Biochemist: The surface we want to grip on this thioredoxin-like protein, a eukaryotic target, is an awkward mix. Exposed tryptophan, proline and methionine side chains want greasy partners, but acidic residues sit right beside them, with two histidines and a lysine nearby. A binder has to cover the oily part without leaving charges badly matched. Ours is a nanobody, numbered straight along the chain.

Target sequence: MSYMIAHLHNGWQVDQAILSEEDRVVVIRFGHDWDPTCMKMDEVLYSIAEKCKNFAAIYLVDITEVPDFNKMYELYDPCTVMFFFRNKHIMIDLGTGNNNKINWALEDKQEMVDIIETVYRGARKGRGLVVSPKDYSTKYRY

Starting nanobody: DVQLQESGGGLVQAGGSLRLSCAASGSISSFKAVGWWRQAPGKEREFVARILKDGSTKLADSVKGRFTISIDSAENTLALQMNRLKPEDTAVYYCFAVDYGRYWGQGTQVTVSS

Modelled complex:
């Protein structure tokens, strides 16, 4: 249950985490560890972290403790997952109309792995926007 | 590590009440949050209620007005008072605690008969 997903505690740590990875996607979950939506998302992230360790680094950020990015990334949903590669925000077309983030509890482990792999492969080719392997246009947002 | 143990589950008729307790090996008031999730047979886990360190509470819509969550500092326990129970409340109830780690109890069965 207590997987090694690091928390980042201030804006400098977030910036350093995004900068420090030359060859992996930085996956950041913004929200609160105690939020029900975040808890569902985090269960998936904890379950896949080992499988993805060679191409992704996953971090958790509390948006009250670290408010630095709230306006910039519009972190007004209970749970937000964003992707970064080599200090660039990587967008993903999920079919939802919001390419900047995942703002619902994606509960399928393999779907999350597939998304992260897609971001990784596209970002390594220099793309700032990738297309999700699955269309989420019918999902409710939380 | 943190150990959580639920108690107070059992069989109750619809309309009845039960009080669940969760004992922690450390100070329960020191966590960022403590609370309850439940899982009915064949279903995904469902959020029930949580209480934050500052005392603020959140309850799932399905239990608002019927369930109350509280911390008993003297007993070092988390409690869930469940009133006006319905058959739909039948589930294994899990206590959880959150700091920078996540901790779960083993669960206690609640069965509500019609």
């Amino acid at each position: 249950m207590s997987y090694m997903i690091a928390h980042l505690h201030n804006g400098w740590q977030v910036d350093q985490a995004i900068l420090s990875e030359e060859d992996r996607v930085v996956v950041i979950r913004f929200g609160h560890d105690w939020d029900p939506t975040c808890m569902k998302m985090d269960e998936v992230l904890y379950s896949i972290a080992e499988k993805c360790k060679n191409f992704a680094a996953i971090y958790l950020v509390d948006i009250t403790e670290v408010p630095d990015f709230n306006k910039m990334y519009e972190l007004y949903d209970p749970c937000t997952v964003m992707f970064f590669f080599r200090n660039k925000h990587i967008m993903i077309d999920l079919g939802t109309g919001n390419n900047n983030k995942i703002n619902w509890a994606l509960e399928d482990k393999q779907e999350m792995v597939d998304i992260i792999e897609t971001v990784y492969r596209g970002a390594r080719k220099g793309r700032g926007l990738v297309v999700s392997p699955k269309d989420y246009s019918t999902k409710y947002r939380y | 590590d943190v150990q959580l143990q639920e108690s107070g589950g059992g069989l109750v008729q619809a309309g009845g009440s039960l009080r669940l307790s969760c004992a922690a090996s450390g100070s329960i008031s020191s966590f960022k949050a403590v609370g309850w999730w439940r899982q009915a047979p064949g279903k995904e886990r469902e959020f029930v209620a949580r209480i934050l360190k500052d005392g603020s509470t959140k309850l799932a819509d399905s239990v608002k007005g019927r369930f109350t969550i509280s911390i008993d500092s003297a007993e070092n326990t988390l409690a869930l008072q469940m009133n006006r129970l319905k058959p739909e409340d039948t589930a294994v109830y899990y206590c959880f605690a959150v700091d920078y780690g996540r901790y779960w109890g083993q669960g206690t069965q609640v069965t509500v008969s019609s």

Structural biologist: One caution first: the structures and the outcomes we discuss all come from a prediction model, and no experiment has checked them. In the modelled starting complex, the nanobody's Ala33, Arg50 and Leu52 lie against target Trp34. Its framework Trp37 covers target Pro36, Met39 and Lys40, and Phe47 also touches Pro36. From CDR3, Phe96 sits on target Met39, Val98 on Asp33, and Arg102 forms a salt bridge with Asp42.

Biochemist: Let me start in CDR3. Tyr100 only grazes target His7 and His9. Would p.Tyr100Phe, which just removes the hydroxyl, likely compromise the hold of the binder on the target?

Structural biologist: Yes, the hold is predicted to weaken, so the parent stays. The model doesn't place Phe100 reliably, so there are no new contacts to read. Since the ring is kept, the lost polarity of the hydroxyl is a possible cause, but only an inference.

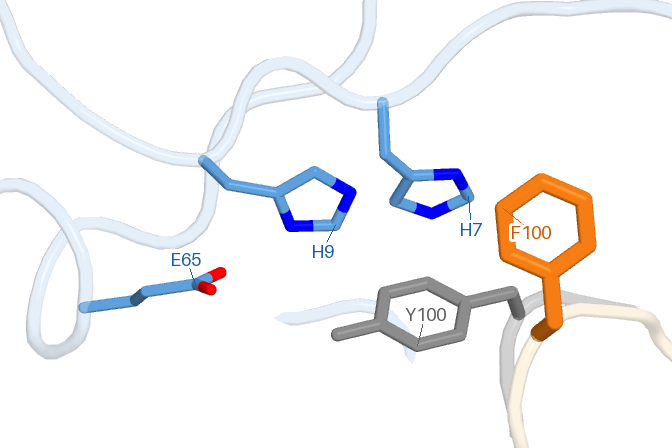
Close-up of p.Tyr100Phe laid onto the parent's pose, with the old side chain in gray, the new one in orange and target residues His7, His9 and Glu65 in blue. Each close-up shows one of several predicted models, with close polar atoms joined by dashes; a bond that most other predictions lack is treated as absent in the text.

Biochemist: Next, Val98 in CDR3, which rests against target Asp33. Classify the effect of p.Val98Asn on binding to the target as increased, decreased, or unchanged.

Structural biologist: Decreased, by prediction. The parent is kept. Asn98 has no dependable position in the model, so its contacts can't tell us why. Perhaps a polar side chain is a poor substitute for a compact, nonpolar one here.

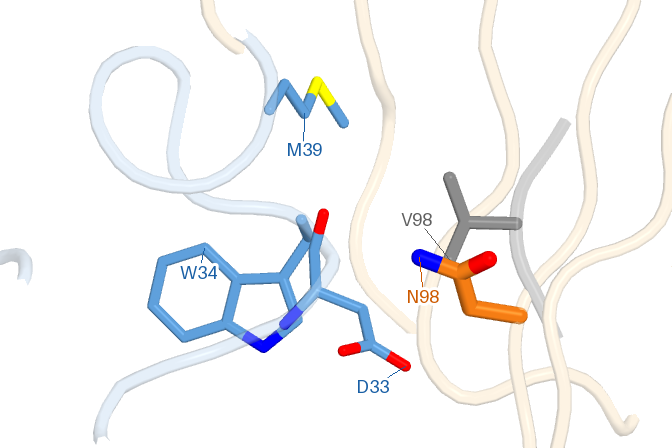
Close-up of p.Val98Asn with target residues Asp33, Trp34 and Met39.

Biochemist: Back to Tyr100, still just brushing the two target histidines. I'm worried p.Tyr100Ser might wreck binding, because it keeps a hydroxyl but drops the ring. Should I be?

Structural biologist: Yes, binding is predicted to worsen, and the parent is unchanged. Ser100 isn't confidently placed either. Serine is far smaller and has no aromatic surface, so losing the ring probably matters.

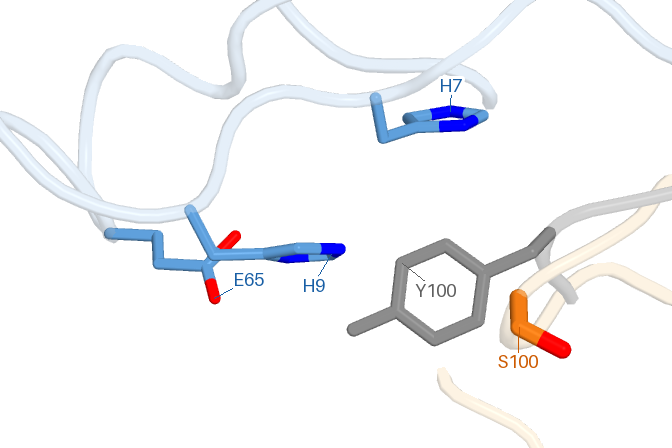
Close-up of p.Tyr100Ser with target residues His7, His9 and Glu65.

Biochemist: Phe96, also in CDR3, sits on target Met39. Would p.Phe96Trp, a larger aromatic, likely compromise the hold?

Structural biologist: Yes, the model expects a weaker hold, so this mutant is dropped. It gives no trustworthy position for Trp96. The side chain is still aromatic, so its extra bulk is the likelier problem, though the contacts can't confirm that.

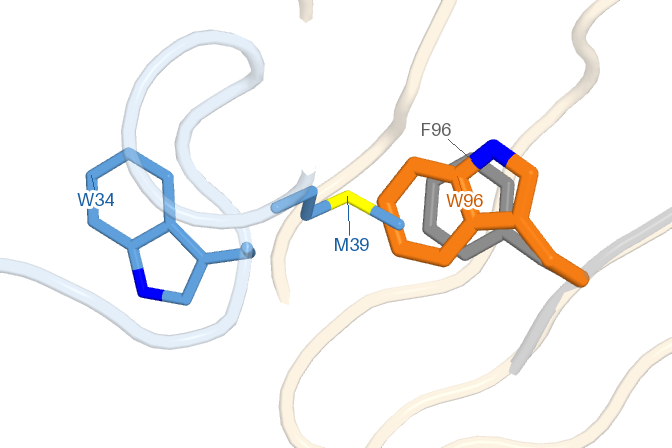
Close-up of p.Phe96Trp laid onto the parent's pose, with target residues Trp34 and Met39.

Biochemist: Now CDR2. Arg50 lies against target Trp34. Classify the effect of p.Arg50Asn on binding: increased, decreased, or unchanged?

Structural biologist: Increased, and by a large predicted margin. This mutant becomes the new parent. The Asn50 side chain hydrogen-bonds to the backbone of target Trp34. In CDR3, Arg102 moves its salt bridge from target Asp42 to Glu43 and is no longer close to the target's Arg29. A shorter, neutral side chain seems to suit this spot, but the model can't say how much of the gain comes from each change.

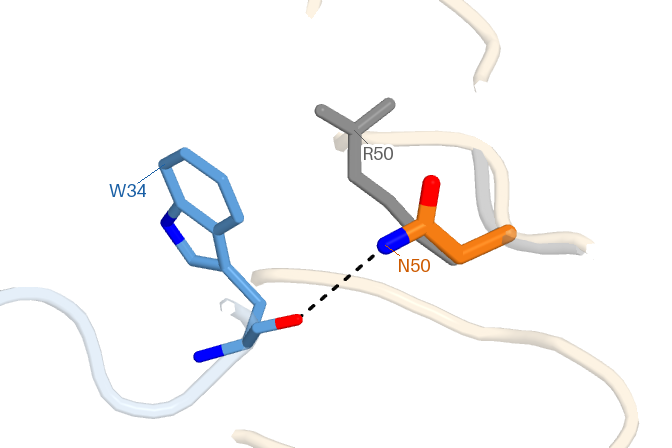
Close-up of p.Arg50Asn with target residue Trp34.

Biochemist: So everything from here carries Asn50. Leu52, its CDR2 neighbor, also packs against target Trp34. I'm worried p.Leu52Val might wreck binding. Should I be?

Structural biologist: No, it seems to leave predicted binding about where it was. With no gain, the parent stays. Val52 still packs against Trp34, and a slightly smaller aliphatic side chain probably does much the same job.

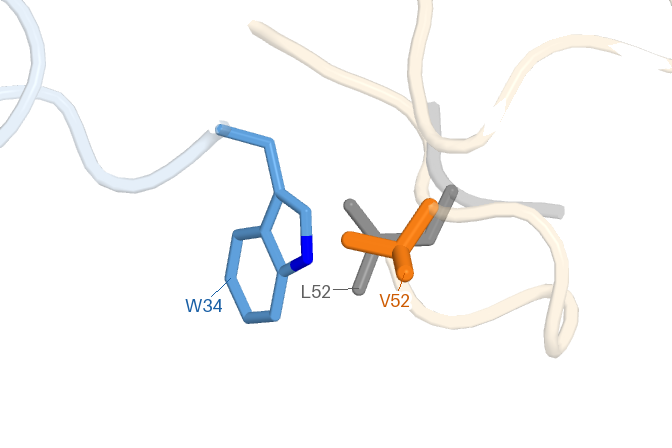
Close-up of p.Leu52Val with target residue Trp34.

Biochemist: Val98 again, resting on target Asp33. A histidine might interact with that acid. Would p.Val98His likely compromise the hold?

Structural biologist: Yes, and badly, according to the prediction. The parent stands. His98 has no reliable position, so there is no sign of a useful contact with Asp33. Like asparagine, histidine is polar, and it is also bulkier than valine; either could be the trouble.

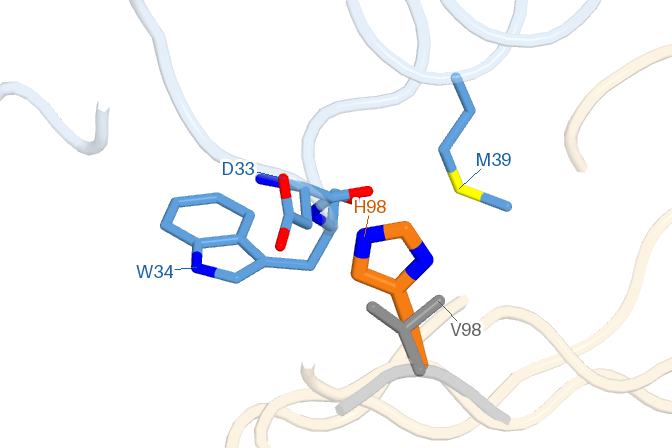
Close-up of p.Val98His laid onto the parent's pose, with target residues Asp33, Trp34 and Met39.

Biochemist: Arg102 in CDR3 now has its salt bridge to target Glu43 and packs against Tyr46. Classify the effect of p.Arg102Glu, a full charge reversal, as increased, decreased, or unchanged.

Structural biologist: Decreased, by prediction, so we keep Arg102. Glu102 does make new contacts: a backbone-to-backbone hydrogen bond with target Tyr3, another hydrogen bond to Tyr3, and packing on Tyr3 and Met39. The nanobody's Trp104 also reaches target Met1. But the new negative charge sits close to target Asp42, and that repulsion probably outweighs the gains.

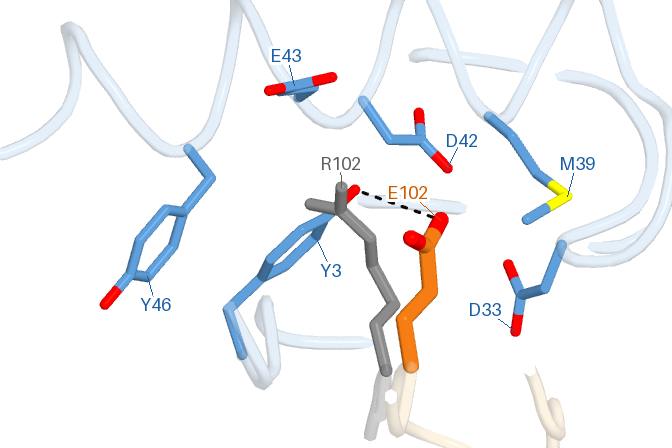
Close-up of p.Arg102Glu with target residues Tyr3, Asp33, Met39, Asp42, Glu43 and Tyr46.

Biochemist: In the current parent, Tyr100 packs properly on target His7 and His9. I'm worried p.Tyr100Gln might wreck binding. Should I be?

Structural biologist: Yes, predicted binding falls sharply, and the parent is kept. Gln100 only skims target Met4, His7 and Tyr46. Arg102 gains a hydrogen bond from its side chain to the backbone of target Met39, but that doesn't rescue the mutant. Glutamine is polar but not aromatic, which again suggests that the ring matters.

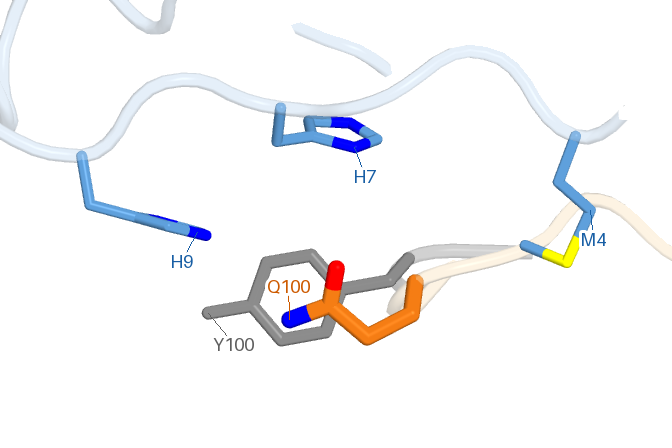
Close-up of p.Tyr100Gln with target residues Met4, His7 and His9.

Biochemist: Then Arg102 once more, with its salt bridge to target Glu43 and its packing on Tyr46. Would p.Arg102Asn, short and neutral, likely compromise the hold?

Structural biologist: Yes, a weaker hold is predicted, and the parent remains. Asn102 makes only slight contact with target Met1, Ser2 and Tyr46. Nearby, Val98 picks up packing on Met39, while Tyr100 loses His9. Asparagine is probably too short to replace what arginine was doing.

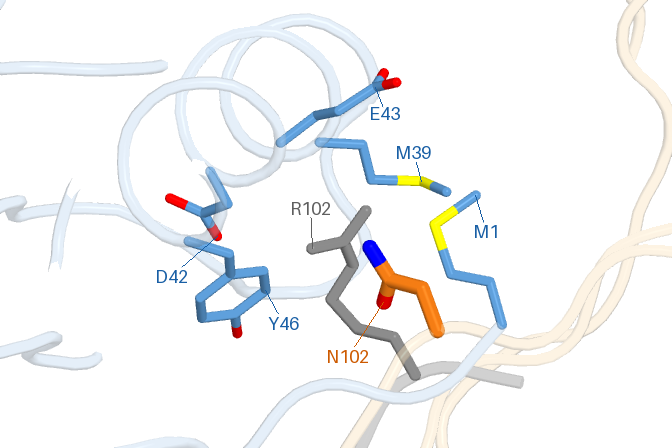
Close-up of p.Arg102Asn with target residues Met1, Met39, Asp42, Glu43 and Tyr46.

Biochemist: If Tyr100 needs a ring over target His7 and His9, what about a bigger one? Classify the effect of p.Tyr100Trp: increased, decreased, or unchanged.

Structural biologist: Decreased, in the model's view. The parent is kept. Trp100 still packs on His9 but loses His7. An aromatic ring alone doesn't seem to be enough, and tryptophan's different size and shape may fit less well.

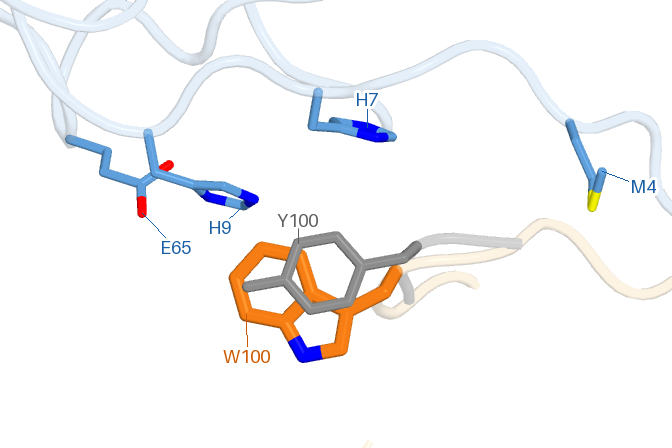
Close-up of p.Tyr100Trp with target residues Met4, His7, His9 and Glu65.

Biochemist: On to CDR1, where Ala33 packs against target Trp34. I'm worried p.Ala33Ser might wreck binding, even though it's a small change. Should I be?

Structural biologist: Yes, a large loss is predicted, so Ala33 stays. The model isn't sure where Ser33 goes. The two side chains are close in size, so the added polarity beside a tryptophan is the natural suspect.

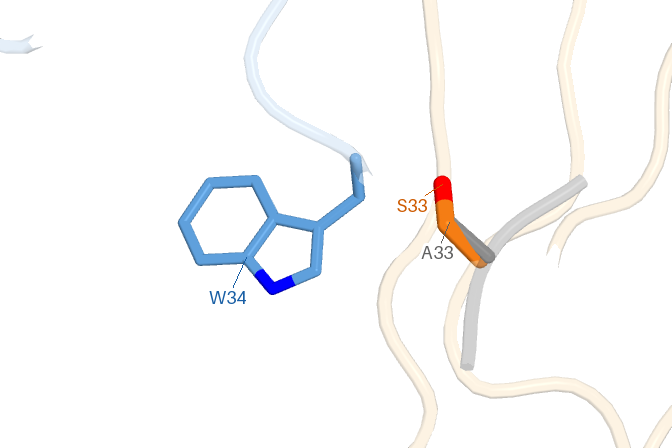
Close-up of p.Ala33Ser with target residue Trp34.

Biochemist: Then keep the spot nonpolar but fill it more. Ala33 still packs on target Trp34 in the parent. Would p.Ala33Val likely compromise the hold?

Structural biologist: Yes, and again the predicted loss is large. The parent is unchanged. Val33 has no confident position either. Valine is nonpolar, so polarity can't be the cause here; more likely there is little room for extra bulk.

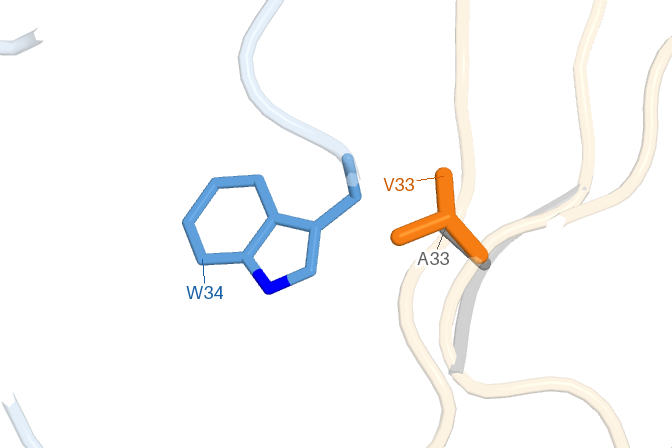
Close-up of p.Ala33Val laid onto the parent's pose, with target residue Trp34.

Biochemist: Gly101, in CDR3, just touches target Met4. Classify the effect of p.Gly101Tyr, which adds a large aromatic side chain: increased, decreased, or unchanged?

Structural biologist: Decreased, by prediction, and the parent holds its place. Tyr101 does pack on Met4, but its neighbor Arg102 shifts. It loses the Glu43 salt bridge and its packing on Tyr46, and ends up near the target's Arg29, a like charge. It also gains packing on Met39 and a side-chain hydrogen bond to the backbone of Asp33. A bulky residue in place of glycine probably disturbs the loop more than the new contact repays.

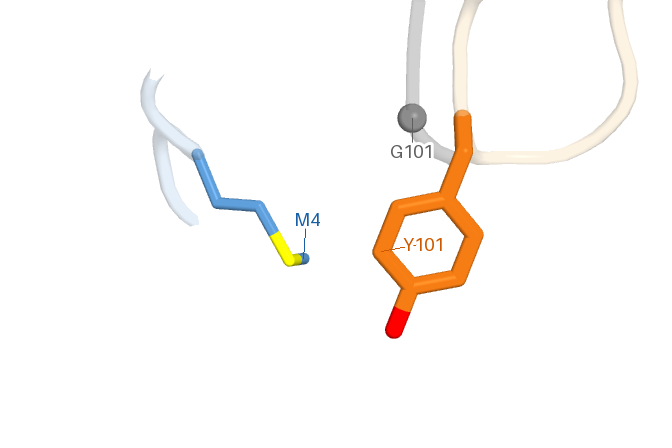
Close-up of p.Gly101Tyr with target residue Met4.

Biochemist: Asp99, also in CDR3, only skims target Asp33, acid near acid. I'm worried p.Asp99Tyr might wreck binding. Should I be?

Structural biologist: No, it appears to leave predicted binding alone, and without a gain the parent stays. Tyr99 has no steady contact with the target. Around it, Val98 packs on Trp34, Tyr100 loses His9, and Arg102 again swaps Glu43 and Tyr46 for a place near Arg29 and a side-chain hydrogen bond to the backbone of Asp33. Those gains and losses may simply balance. It's also a warning not to read too much into the Glu43 salt bridge, which is lost here at no clear predicted cost.

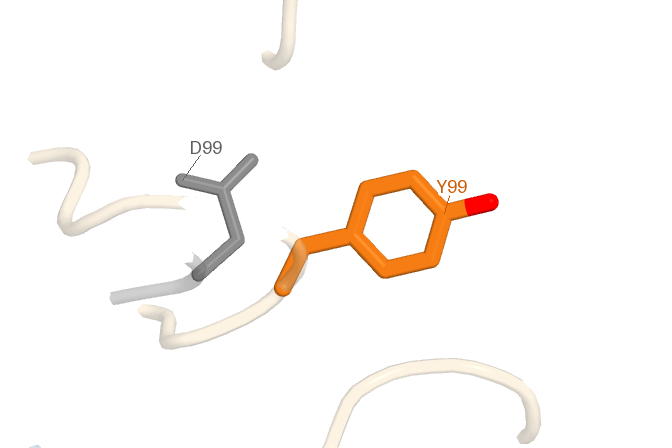
Close-up of p.Asp99Tyr, with no target residue close enough to be drawn.

Biochemist: That makes me curious about Arg102 again, which in the parent bridges to target Glu43 and packs on Tyr46. Would p.Arg102Gln, neutral but longer than asparagine, likely compromise the hold?

Structural biologist: Unlikely; the hold would probably tighten. This mutant is predicted to be better and becomes the new parent, now with both Asn50 and Gln102. Gln102 shares a backbone-to-backbone hydrogen bond with target Tyr3, makes another hydrogen bond to Tyr3, packs on Tyr3 and Met39, and uses its side chain to hydrogen-bond to the backbone of Met39. Framework Arg45 takes over the salt bridge to Glu43, and Val98 now reaches Met39. The hydrogen bond from Asn50 to Trp34 disappears. Glutamine probably works because it has reach and polarity without a charge.

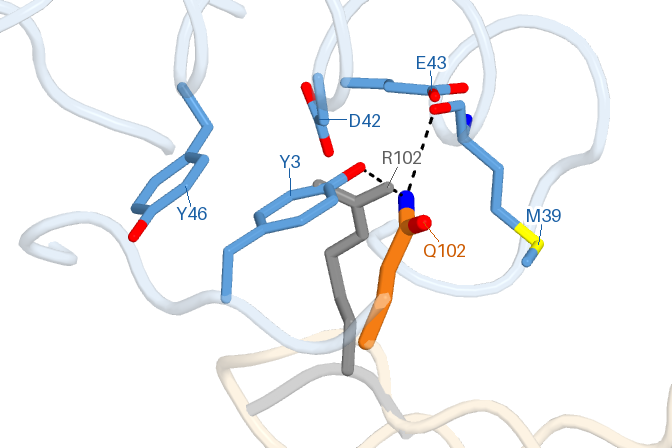
Close-up of p.Arg102Gln with target residues Tyr3, Met39, Asp42, Glu43 and Tyr46.

Biochemist: With that parent, back to Leu52 on target Trp34. Classify the effect of p.Leu52Gly: increased, decreased, or unchanged.

Structural biologist: Decreased, by prediction, so Leu52 stays. Gly52 has no steady contact with the target. With no side chain, it can't offer Trp34 a nonpolar surface, which is the likely reason.

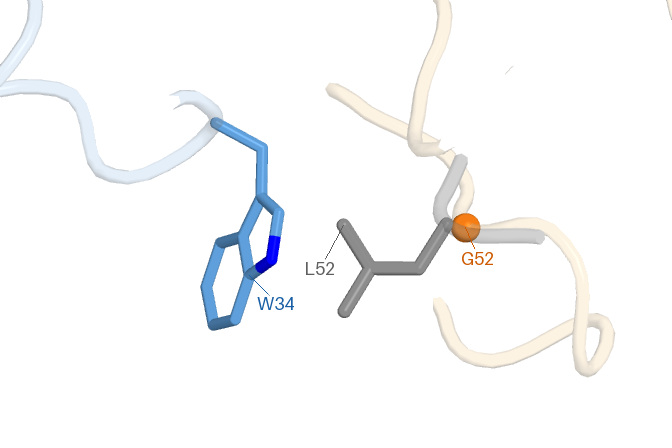
Close-up of p.Leu52Gly with target residue Trp34.

Biochemist: And the opposite direction? Leu52 packs on target Trp34, and an aromatic might stack there. I'm worried p.Leu52Phe might wreck binding. Should I be?

Structural biologist: Yes, predicted binding is much worse, and the parent is kept. Phe52 still packs on Trp34, but Ala33 loses its own contact with that residue. The larger ring probably crowds its neighbor.

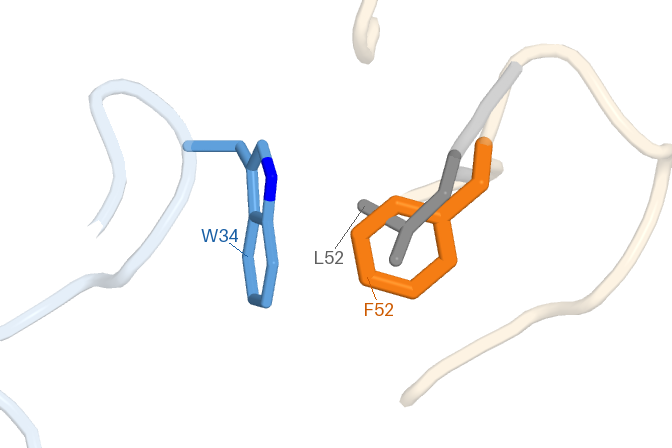
Close-up of p.Leu52Phe with target residue Trp34.

Biochemist: So which design comes out ahead?

Structural biologist: The parent we've just kept, which is the start plus p.Arg50Asn and p.Arg102Gln. It is predicted to be far better than the starting nanobody, and the model is confident about its interface.

Final nanobody: DVQLQESGGGLVQAGGSLRLSCAASGSISSFKAVGWWRQAPGKEREFVANILKDGSTKLADSVKGRFTISIDSAENTLALQMNRLKPEDTAVYYCFAVDYGQYWGQGTQVTVSS

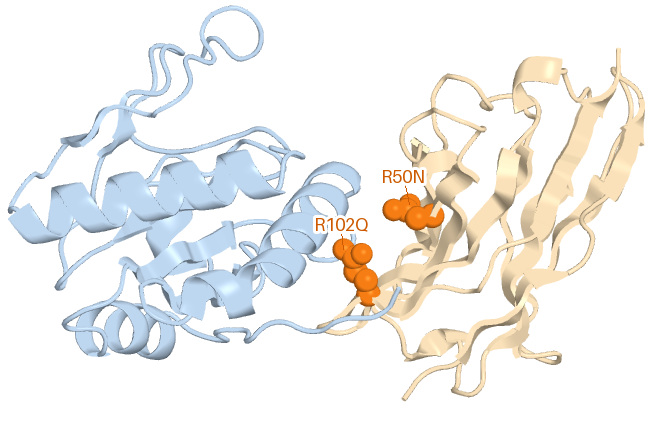
The whole final complex, with the target in pale blue, the binder in pale orange and the side chains that differ from the start as orange spheres.

Biochemist: What does this target want from a binder, then?

Structural biologist: Around target Trp34, the predictions favor small and medium nonpolar side chains. Position 33 should stay alanine, since both serine and valine look much worse. Position 52 wants a medium aliphatic: leucine and valine are about equal, glycine is too little and phenylalanine too much. At position 50, asparagine is strongly favored over arginine, but its hydrogen bond to Trp34 is absent from the final model, so that bond may not be the whole reason.

Biochemist: And CDR3?

Structural biologist: Keep Phe96 on target Met39, as tryptophan looks worse. Keep Val98 compact and nonpolar, against Asp33 and Met39. Keep Tyr100 over His7 and His9; phenylalanine, serine, glutamine and tryptophan all fall short, so both its ring and its hydroxyl may count. Leave Gly101 small. Position 99 seems tolerant, at least of tyrosine. At position 102, the favored side chain is glutamine, long and neutral, facing Tyr3 and Met39. Glutamate puts a negative charge near Asp42, and asparagine seems too short.

Biochemist: What about the parts we never changed?

Structural biologist: The model shows them contributing, though no mutant tests them. Trp37 and Phe47 cover the patch around Pro36, Trp104 sits on Met1 and Met39, and Lys32 and Arg45 form salt bridges with Asp33 and Glu43. Glu44 lies near target Glu107, a like-charge pairing that could be worth exploring. Overall, the predictions favor closely fitted nonpolar contacts, positive charge only where it meets an acid, and no added bulk around Trp34.